# Antibody Fv mutations at the surface of acyl carrier protein MbtL

The starting antibody Fv covered a largely helical surface of MbtL, an acyl carrier protein from Mycobacteriales, where acidic side chains lay among hydrophobic ones. All structures and binding outcomes were predicted, and none came from measurement.

Target sequence: MSTEVAEKLEKILRGELAVSANEITRDKLLIDDLGLDSVGFALGLVLIEEQFGVTLTEDQLLVCDSFGDLVDIVSAGQATASSEATSALAE

Starting Fv: VH: QVQLKQSDAELVKPGASVKISCKASGYTFTDHPMHWVKQKPEQGLDWIGYILSGAGKIKYNEKFKDKVTLTADKSSSTASMHLNSLTSEDSAVYFCKRDGFTEFYWGQGTTLTVSS VL: DILMTQSHKFMSTSVGDRVSITCKASQDVDNFLAWYQQKPGRSPKVLIYSATSRKTGVPDRFTGSGSGTDFTLTISNVQSEDLTDYFCQQYLRTLNTFGVGTKLELK

Folding the sequences together gives this model.
């Protein structure tokens, strides 16, 4: 469910990435509205892997303009990780 | 290593449709967005859109949303761009590309000529 | 849309010279700026990424500088094979935008 992903991502943004925006909605732009820079993106990749077990590529992040984009890509990566874990167990 | 191999040049009539393909190799196709770019002589480059097949995510430049449909075939690692209702304004070289922070790969380009 | 402006469509130079090509963004793109070389009938080749970082295999006579809105590609000791087209790209936004290019010609 993307709502759980969005809540965890908001915590990462507000905590480790020090985003102070009043409201983090899907349409908020990661750079213009939320103030992320290249350091924030690099740290975000690490934190996302730790929190979600999802390894995002750099070019996946480059296509995330908004918070909603990030939620969608993390959610898709989490679904793939679950599918791969199930396949590994079946082997 | 990483290669993006595009389909051959196309000569088509106005009003027709065409599919331009881009076969990826040397990396995990589903993990990386495939972008498409249009280049007309002396007019520079226009970003068309991307498809990230592993996430089922597609975005279009609004300029092209009614002209272009992007698809991907995961089993063949092939991205395709479908252009409809062709006019002379669609005559251009089309590139697929994969960008990263440090990695930049371009297909060889596919020339589309729309002529009666 | 972020407009990328290259003020000179053509620039004349001689082999051995030093030339600077400029690119201006309509808004701050941080260091998300790439420079490309494109020879006729070929796909673009990245020279510089992150505004200042030279891609592996690119000769060190190519130097990128700038950040934010004002960017420069400098070619020192111009060679005959450098007499071609150069353009910038911002990739801060998914909707990438490109300069229209600068053609470097023999004086």
């Amino acid at each position: 469910m993307s709502t759980e992903v969005a809540e965890k991502l908001e915590k990462i943004l507000r905590g480790e990435l020090a985003v102070s925006a009043n409201e983090i909605t899907r349409d908020k732009l990661l750079i213009d509205d939320l103030g992320l820079d290249s350091v924030g993106f690099a740290l975000g990749l690490v934190l996302i892997e730790e929190q979600f077990g999802v390894t995002l590529t750099e070019d996946q992040l480059l296509v995330c303009d908004s918070f909603g984009d990030l939620v969608d890509i993390v959610s898709a990566g989490q679904a793939t990780a679950s599918s791969e874990a199930t396949s590994a167990l079946a082997e | 290593q990483v290669q993006l191999k595009q389909s051959d040049a196309e000569l088509v009539k106005p009003g027709a449709s065409v599919k331009i393909s881009c076969k990826a190799s040397g990396y995990t196709f589903t993990d990386h967005p495939m972008h498409w770019v249009k280049q007309k002589p002396e007019q520079g480059l226009d970003w068309i859109g991307y498809i990230l097949s592993g996430a089922g995510k597609i975005k279009y430049n609004e300029k092209f949303k009614d002209k272009v449909t992007l698809t991907a075939d995961k089993s063949s690692s092939t991205a395709s761009m479908h252009l409809n209702s062709l006019t002379s304004e669609d005559s251009a070289v089309y590139f697929c590309k994969r960008d990263g922070f440090t990695e930049f790969y371009w297909g060889q380009g596919t020339t589309l000529t729309v002529s009666s | 849309d972020i407009l990328m402006t290259q003020s000179h469509k053509f620039m004349s130079t001689s082999v051995g010279d030093r030339v600077s090509i400029t690119c201006k963004a309509s808004q701050d793109v941080d260091n998300f700026l790439a420079w490309y070389q494109q020879k006729p009938g070929r796909s673009p080749k990245v020279l510089i990424y992150s505004a200042t970082s030279r891609k592996t295999g690119v000769p060190d006579r190519f130097t990128g500088s700038g950040s934010g809105t004002d960017f420069t590609l400098t070619i020192s000791n111009v060679q005959s094979e450098d007499l071609t087209d150069y353009f910038c790209q911002q990739y801060l936004r998914t909707l990438n935008t490109f300069g229209v290019g600068t053609k470097l010609e023999l004086k």

Heavy- and light-chain residues carry the prefixes H: and L:, and target residues carry none. Numbering is sequential along each chain. Each variant was built on and compared with the incumbent, the best design up to that point.

## H:K57Y

H:K57Y ranked far worse than the starting design. This CDR-H2 lysine had formed salt bridges with D69 and D72 and rested against I73. The variant could not be placed reliably, plausibly because neutral tyrosine could not replace that charge pairing.

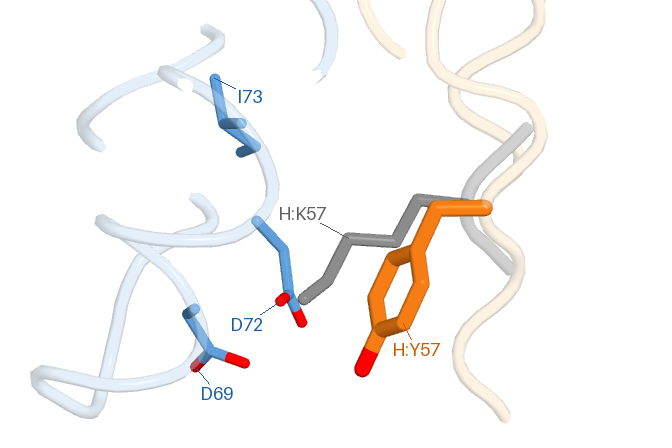
H:K57Y laid onto the earlier pose near D69, D72 and I73, with the old side chain gray, the new one orange and target residues blue. In every panel, a dashed line is a polar contact in that particular model; the text goes by what most predictions agree on, which may be fewer bonds.

## H:D31Y and H:Y50W

Predicted affinity decreased with H:D31Y and H:Y50W. The backbone of H:31 in CDR-H1 still hydrogen-bonded to T57 and Q60, and the CDR-H2 tryptophan lay against V63 as tyrosine had. The larger side chains found no new partners, while H:K57 lost its salt bridge with D69.

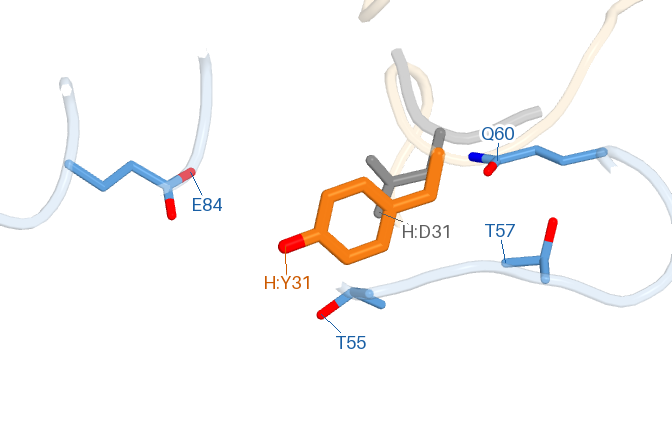
H:D31Y beside T55, T57, Q60 and E84.

## H:P33R and L:Q27S

The combination of H:P33R and L:Q27S was computed to be strongly unfavorable. H:P33 in CDR-H1 had nestled against D59, Q60 and V63, whereas L:Q27 in CDR-L1 only grazed D32. No dependable pose emerged. Arginine may have been too bulky for the proline's site, although neither mutation was tested alone.

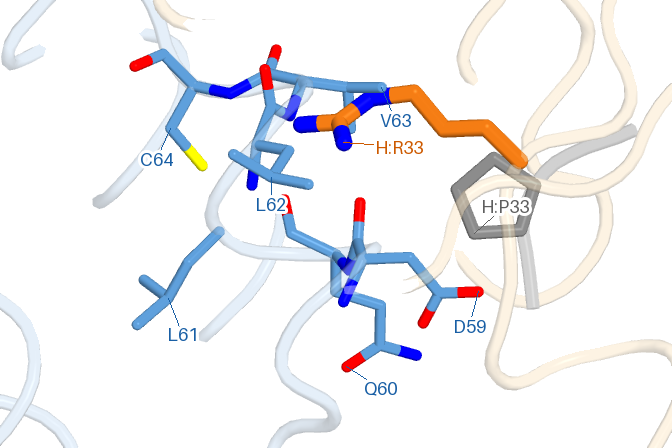
H:P33R laid onto the earlier pose near target residues D59 through C64.

## H:R98S and L:T94N

Together, H:R98S and L:T94N ranked worse. Serine removed the CDR-H3 salt bridge with D59, and H:K57 lost its pairing with D72. In CDR-L3, asparagine preserved hydrogen bonds to the V63 backbone and D65, but the bond from its own backbone to D65 disappeared. These losses may have outweighed new bonds between L:D30 and S38.

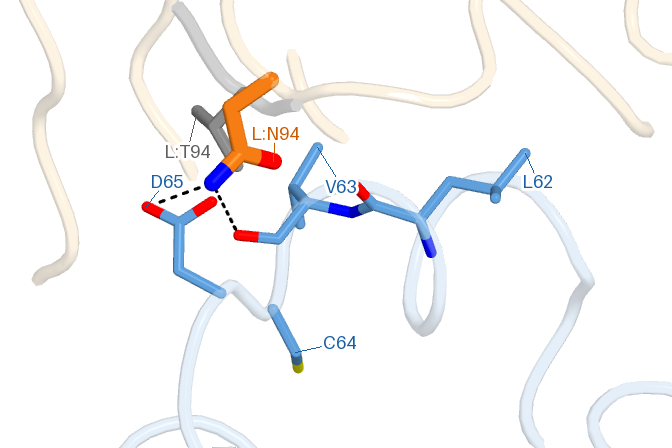
L:T94N beside L62, V63, C64 and D65.

## L:F32Y and L:T94V

L:F32Y with L:T94V increased predicted affinity, and this variant became the incumbent. The CDR-L1 tyrosine kept phenylalanine's contacts with S38 and L62 and also reached F41. Valine gave up threonine's hydrogen bonds but packed against V63 and D65, while L:D30 gained hydrogen bonds to S38. Better packing may have compensated, though the mutations' contributions were not separated.

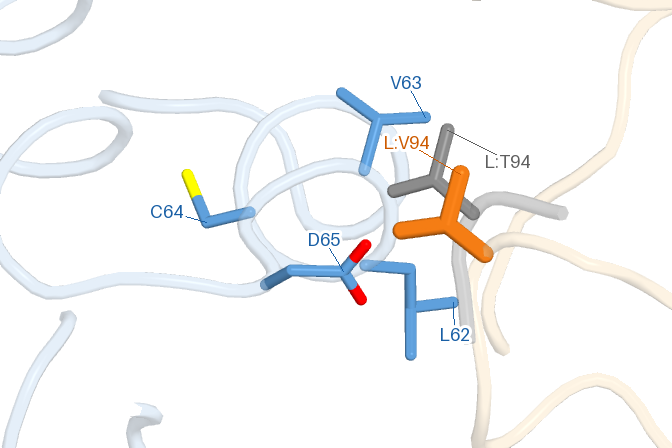
L:T94V beside L62, V63, C64 and D65.

## L:L92D

Predicted affinity decreased sharply with L:L92D. Leucine in CDR-L3 had leaned on I31, but aspartate made no lasting contact, and L:Y32 lost S38 and L62. A carboxylate probably suited this nonpolar spot on an acidic target poorly.

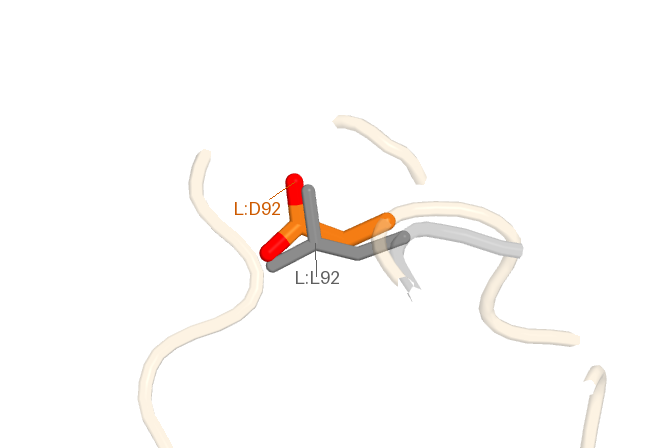
L:L92D, with the old binder laid onto the new pose and no target residue near enough to draw.

## H:Y50E

H:Y50E was computed to be highly unfavorable. In the incumbent, the tyrosine covered V63 and hydrogen-bonded to its backbone. With glutamate, the binding position became uncertain, consistent with losing an aromatic surface and adding negative charge against an acidic target.

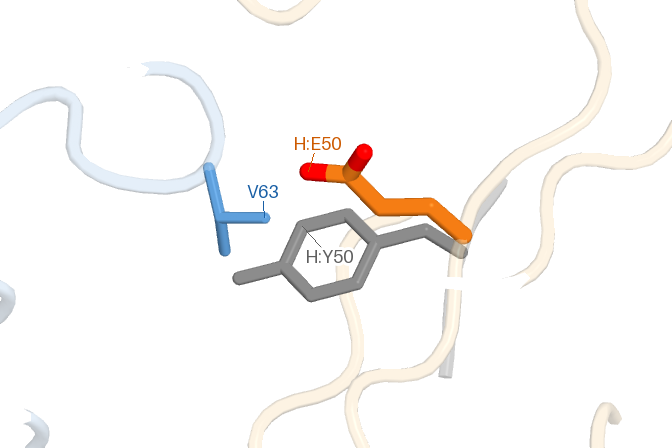
H:Y50E beside V63.

## H:P33A and L:Y32F

The variant carrying H:P33A and L:Y32F ranked much worse. Alanine only brushed V63, giving up proline's fit against D59 and Q60, whereas phenylalanine retained S38, F41 and L62. The contacts pointed toward the proline, but a cost from removing the tyrosine hydroxyl could not be excluded.

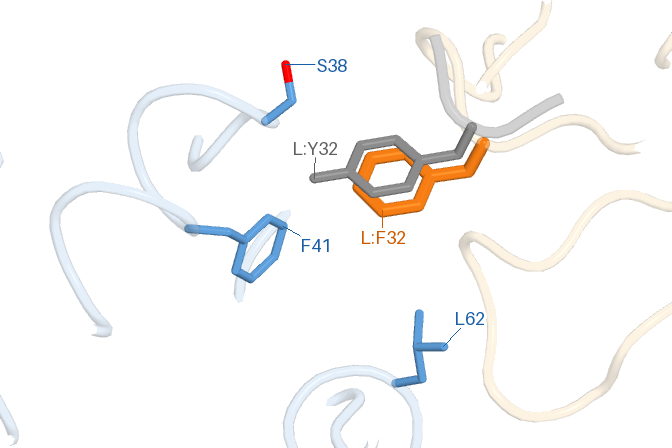
L:Y32F beside S38, F41 and L62.

## H:H32Y and L:D30S

A large decrease in predicted affinity followed H:H32Y and L:D30S. Tyrosine in CDR-H1 still lay against T57 and D59 but lacked histidine's hydrogen bond to D59. Serine in CDR-L1 did not sustain aspartate's bonds to S38, and L:Y91 lost L62. Either mutation could have loosened the interface.

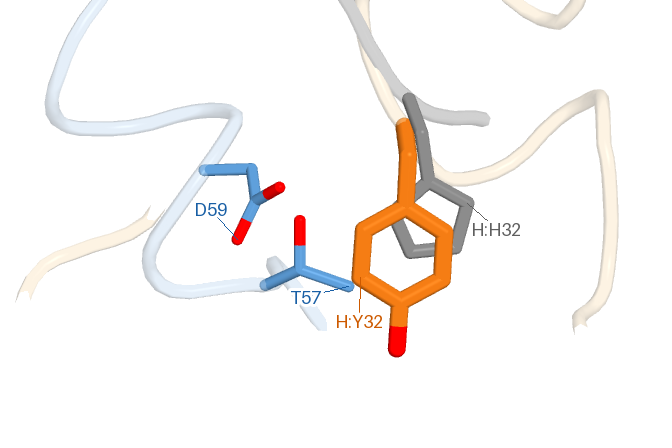
H:H32Y beside T57 and D59.

## H:F101P and L:D30Y

H:F101P and L:D30Y were computed to be favorable, and both were carried forward. Proline in CDR-H3 gave up phenylalanine's packing against E58 and L62, only skimming E58, while L:Y32 gained packing and a hydrogen bond there. L:Y30 exchanged the bonds to S38 for one to the L36 backbone and lay against D37. Removing a negative charge near D37 may have helped, and the gain came despite losing the H:R98 salt bridge with D59.

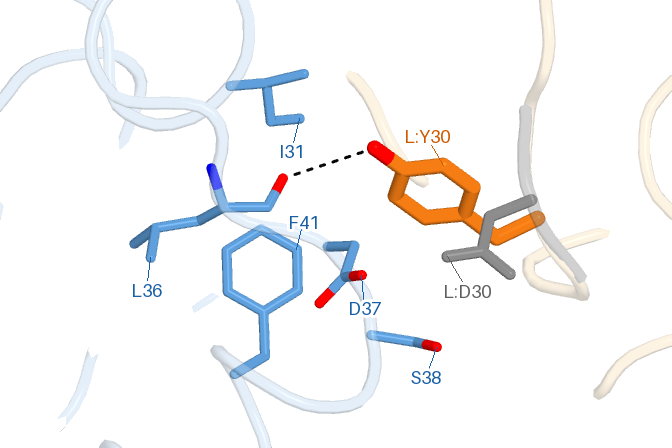
L:D30Y beside I31, L36, D37, S38 and F41.

## H:L52F

H:L52F ranked better and gave the new incumbent. In CDR-H2, leucine had by then contacted only I73, whereas phenylalanine spanned Q60 and I73. L:V94 also reached C64, although L:Y32 lost its hydrogen bond to E58. The broader ring probably filled this uncharged patch more completely.

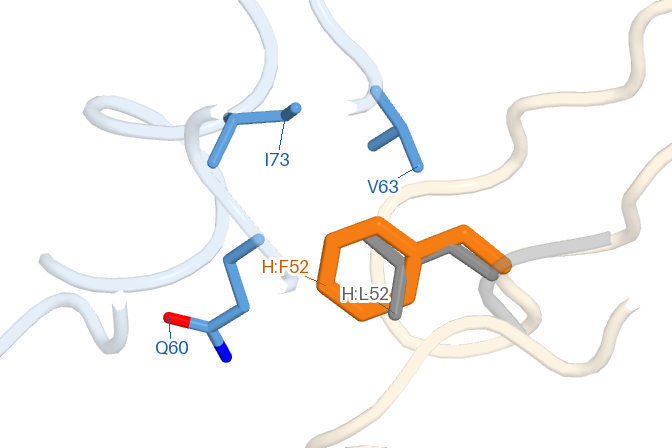
H:L52F beside Q60, V63 and I73.

## H:K57Y and H:D99T

Combining H:K57Y with H:D99T greatly decreased predicted affinity. Tyrosine touched D72 but lost the salt bridges with D69 and D72, and H:K59 lost its own with D65. Threonine in CDR-H3, like aspartate before it, scarcely reached D59. The result agreed with H:K57Y alone, suggesting that lysine's charge was useful despite the nearby positive R26.

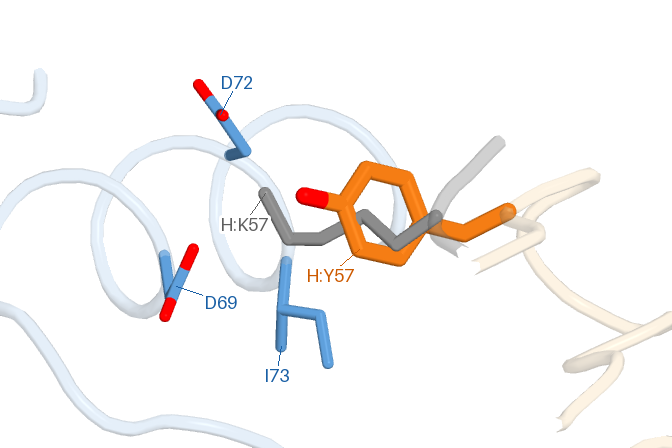
H:K57Y beside D69, D72 and I73.

## H:D99E and L:Y91R

H:D99E with L:Y91R ranked far worse. Glutamate remained marginal to the interface, while arginine in CDR-L3 made only glancing contact with L62, against which tyrosine had packed. The pose shifted, and H:Y50 lost its bond to the V63 backbone. A charged side chain was probably a poor partner for L62, even with E58 nearby.

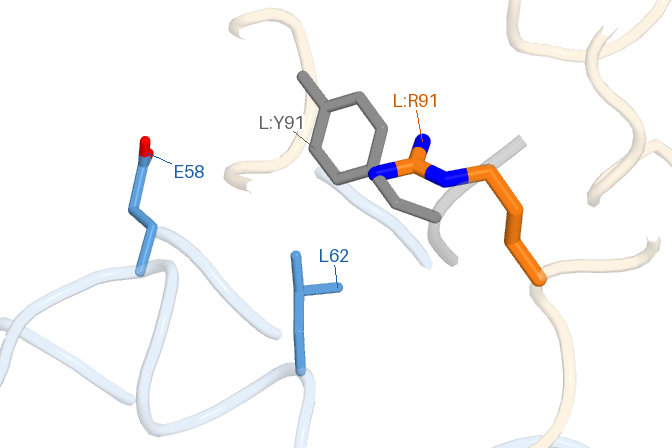
L:Y91R beside E58 and L62.

## H:P33D and L:L92P

The pair H:P33D and L:L92P was computed to be very unfavorable. H:P33 had fitted against D59, Q60 and V63, and L:L92 against I31 and F41, but the variant had no well-defined pose. Aspartate may have repelled D59, and proline may have distorted CDR-L3.

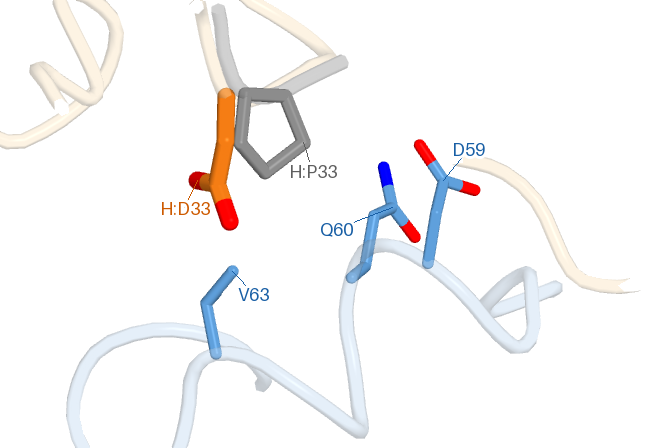
H:P33D laid onto the earlier pose near D59, Q60 and V63.

## H:A55P and L:Y32S

With H:A55P and L:Y32S, predicted affinity decreased steeply. Proline in CDR-H2 contacted A76 instead of I73. Serine kept none of tyrosine's packing against S38, F41, E58 and L62, and L:Y30 lost its bond to the L36 backbone. Removing the ring was the likelier cause, though it was not isolated.

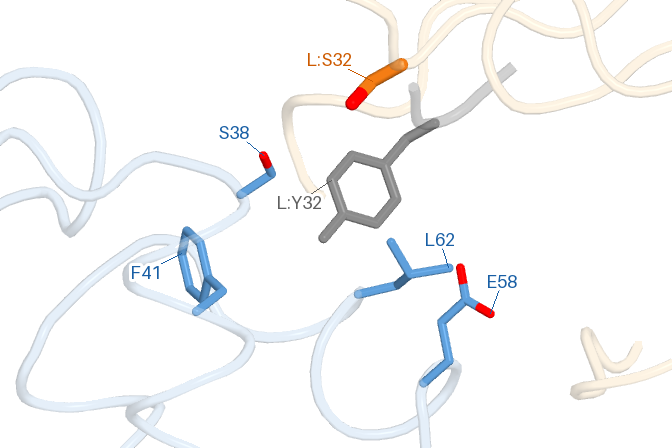
L:Y32S beside S38, F41, E58 and L62.

## H:F52L and L:Y32F

Restoring the starting residues through H:F52L and L:Y32F gave a variant that ranked much worse. Leucine kept Q60 but lost I73. Phenylalanine retained L62 and touched I31, but left S38, F41 and E58. The H:R98 salt bridge with D59 returned, apparently without offsetting the lost packing.

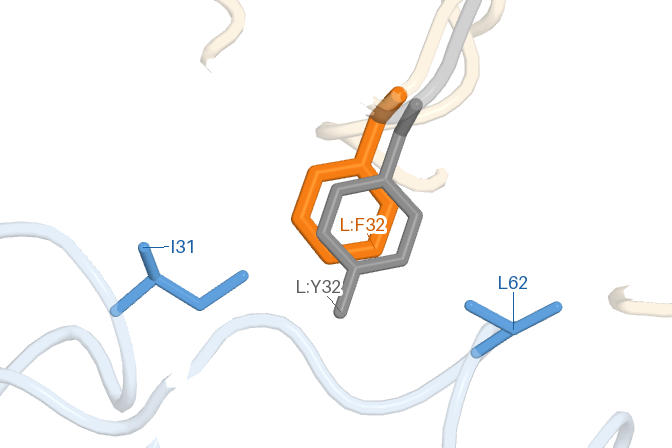
L:Y32F near I31 and L62, with the old binder laid onto the new pose.

## The final design and the target's preferences

The best design was the incumbent established by H:L52F, which also carried H:F101P, L:D30Y, L:F32Y and L:T94V. It ranked far better than the start, and its interface was predicted with confidence.

Final Fv: VH: QVQLKQSDAELVKPGASVKISCKASGYTFTDHPMHWVKQKPEQGLDWIGYIFSGAGKIKYNEKFKDKVTLTADKSSSTASMHLNSLTSEDSAVYFCKRDGPTEFYWGQGTTLTVSS VL: DILMTQSHKFMSTSVGDRVSITCKASQDVYNYLAWYQQKPGRSPKVLIYSATSRKTGVPDRFTGSGSGTDFTLTISNVQSEDLTDYFCQQYLRVLNTFGVGTKLELK

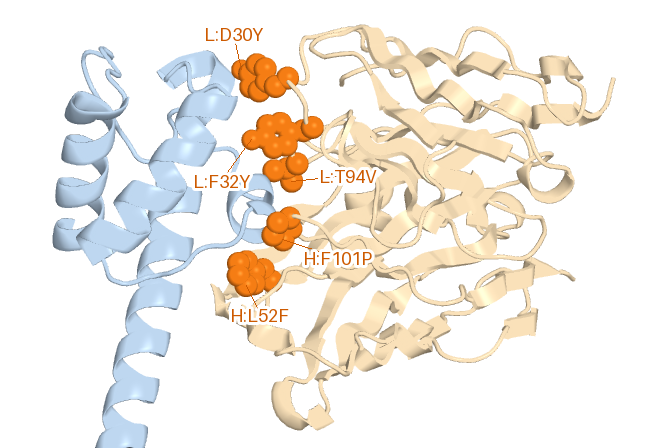
The final complex, with the target pale blue, the binder pale orange and side chains that differ from the start as orange spheres.

The predictions favored aromatic and nonpolar side chains across the target's uncharged patches: H:F52 on Q60 and I73, H:Y50 on V63, L:Y91 on L62, L:L92 on I31 and F41, and L:Y32 between S38, F41, E58 and L62. Compact H:P33 fitted against D59, Q60 and V63, with H:H32 hydrogen-bonding to D59. L:Y30, L:V94 and H:P101 were also favored, although each arrived with another mutation, as did L:Y32.

Positive charge suited the acidic rim, where H:K57 paired with D69 and D72. H:K59 paired with D65 and D69, and L:R93 with D32, but neither was varied. The H:R98 salt bridge with D59 appeared dispensable.

The predictions argued most directly against removing the charge at H:57 or placing acids at H:50 and L:92. Paired mutations also cautioned against replacing H:P33, shrinking L:Y32 or putting arginine at L:91.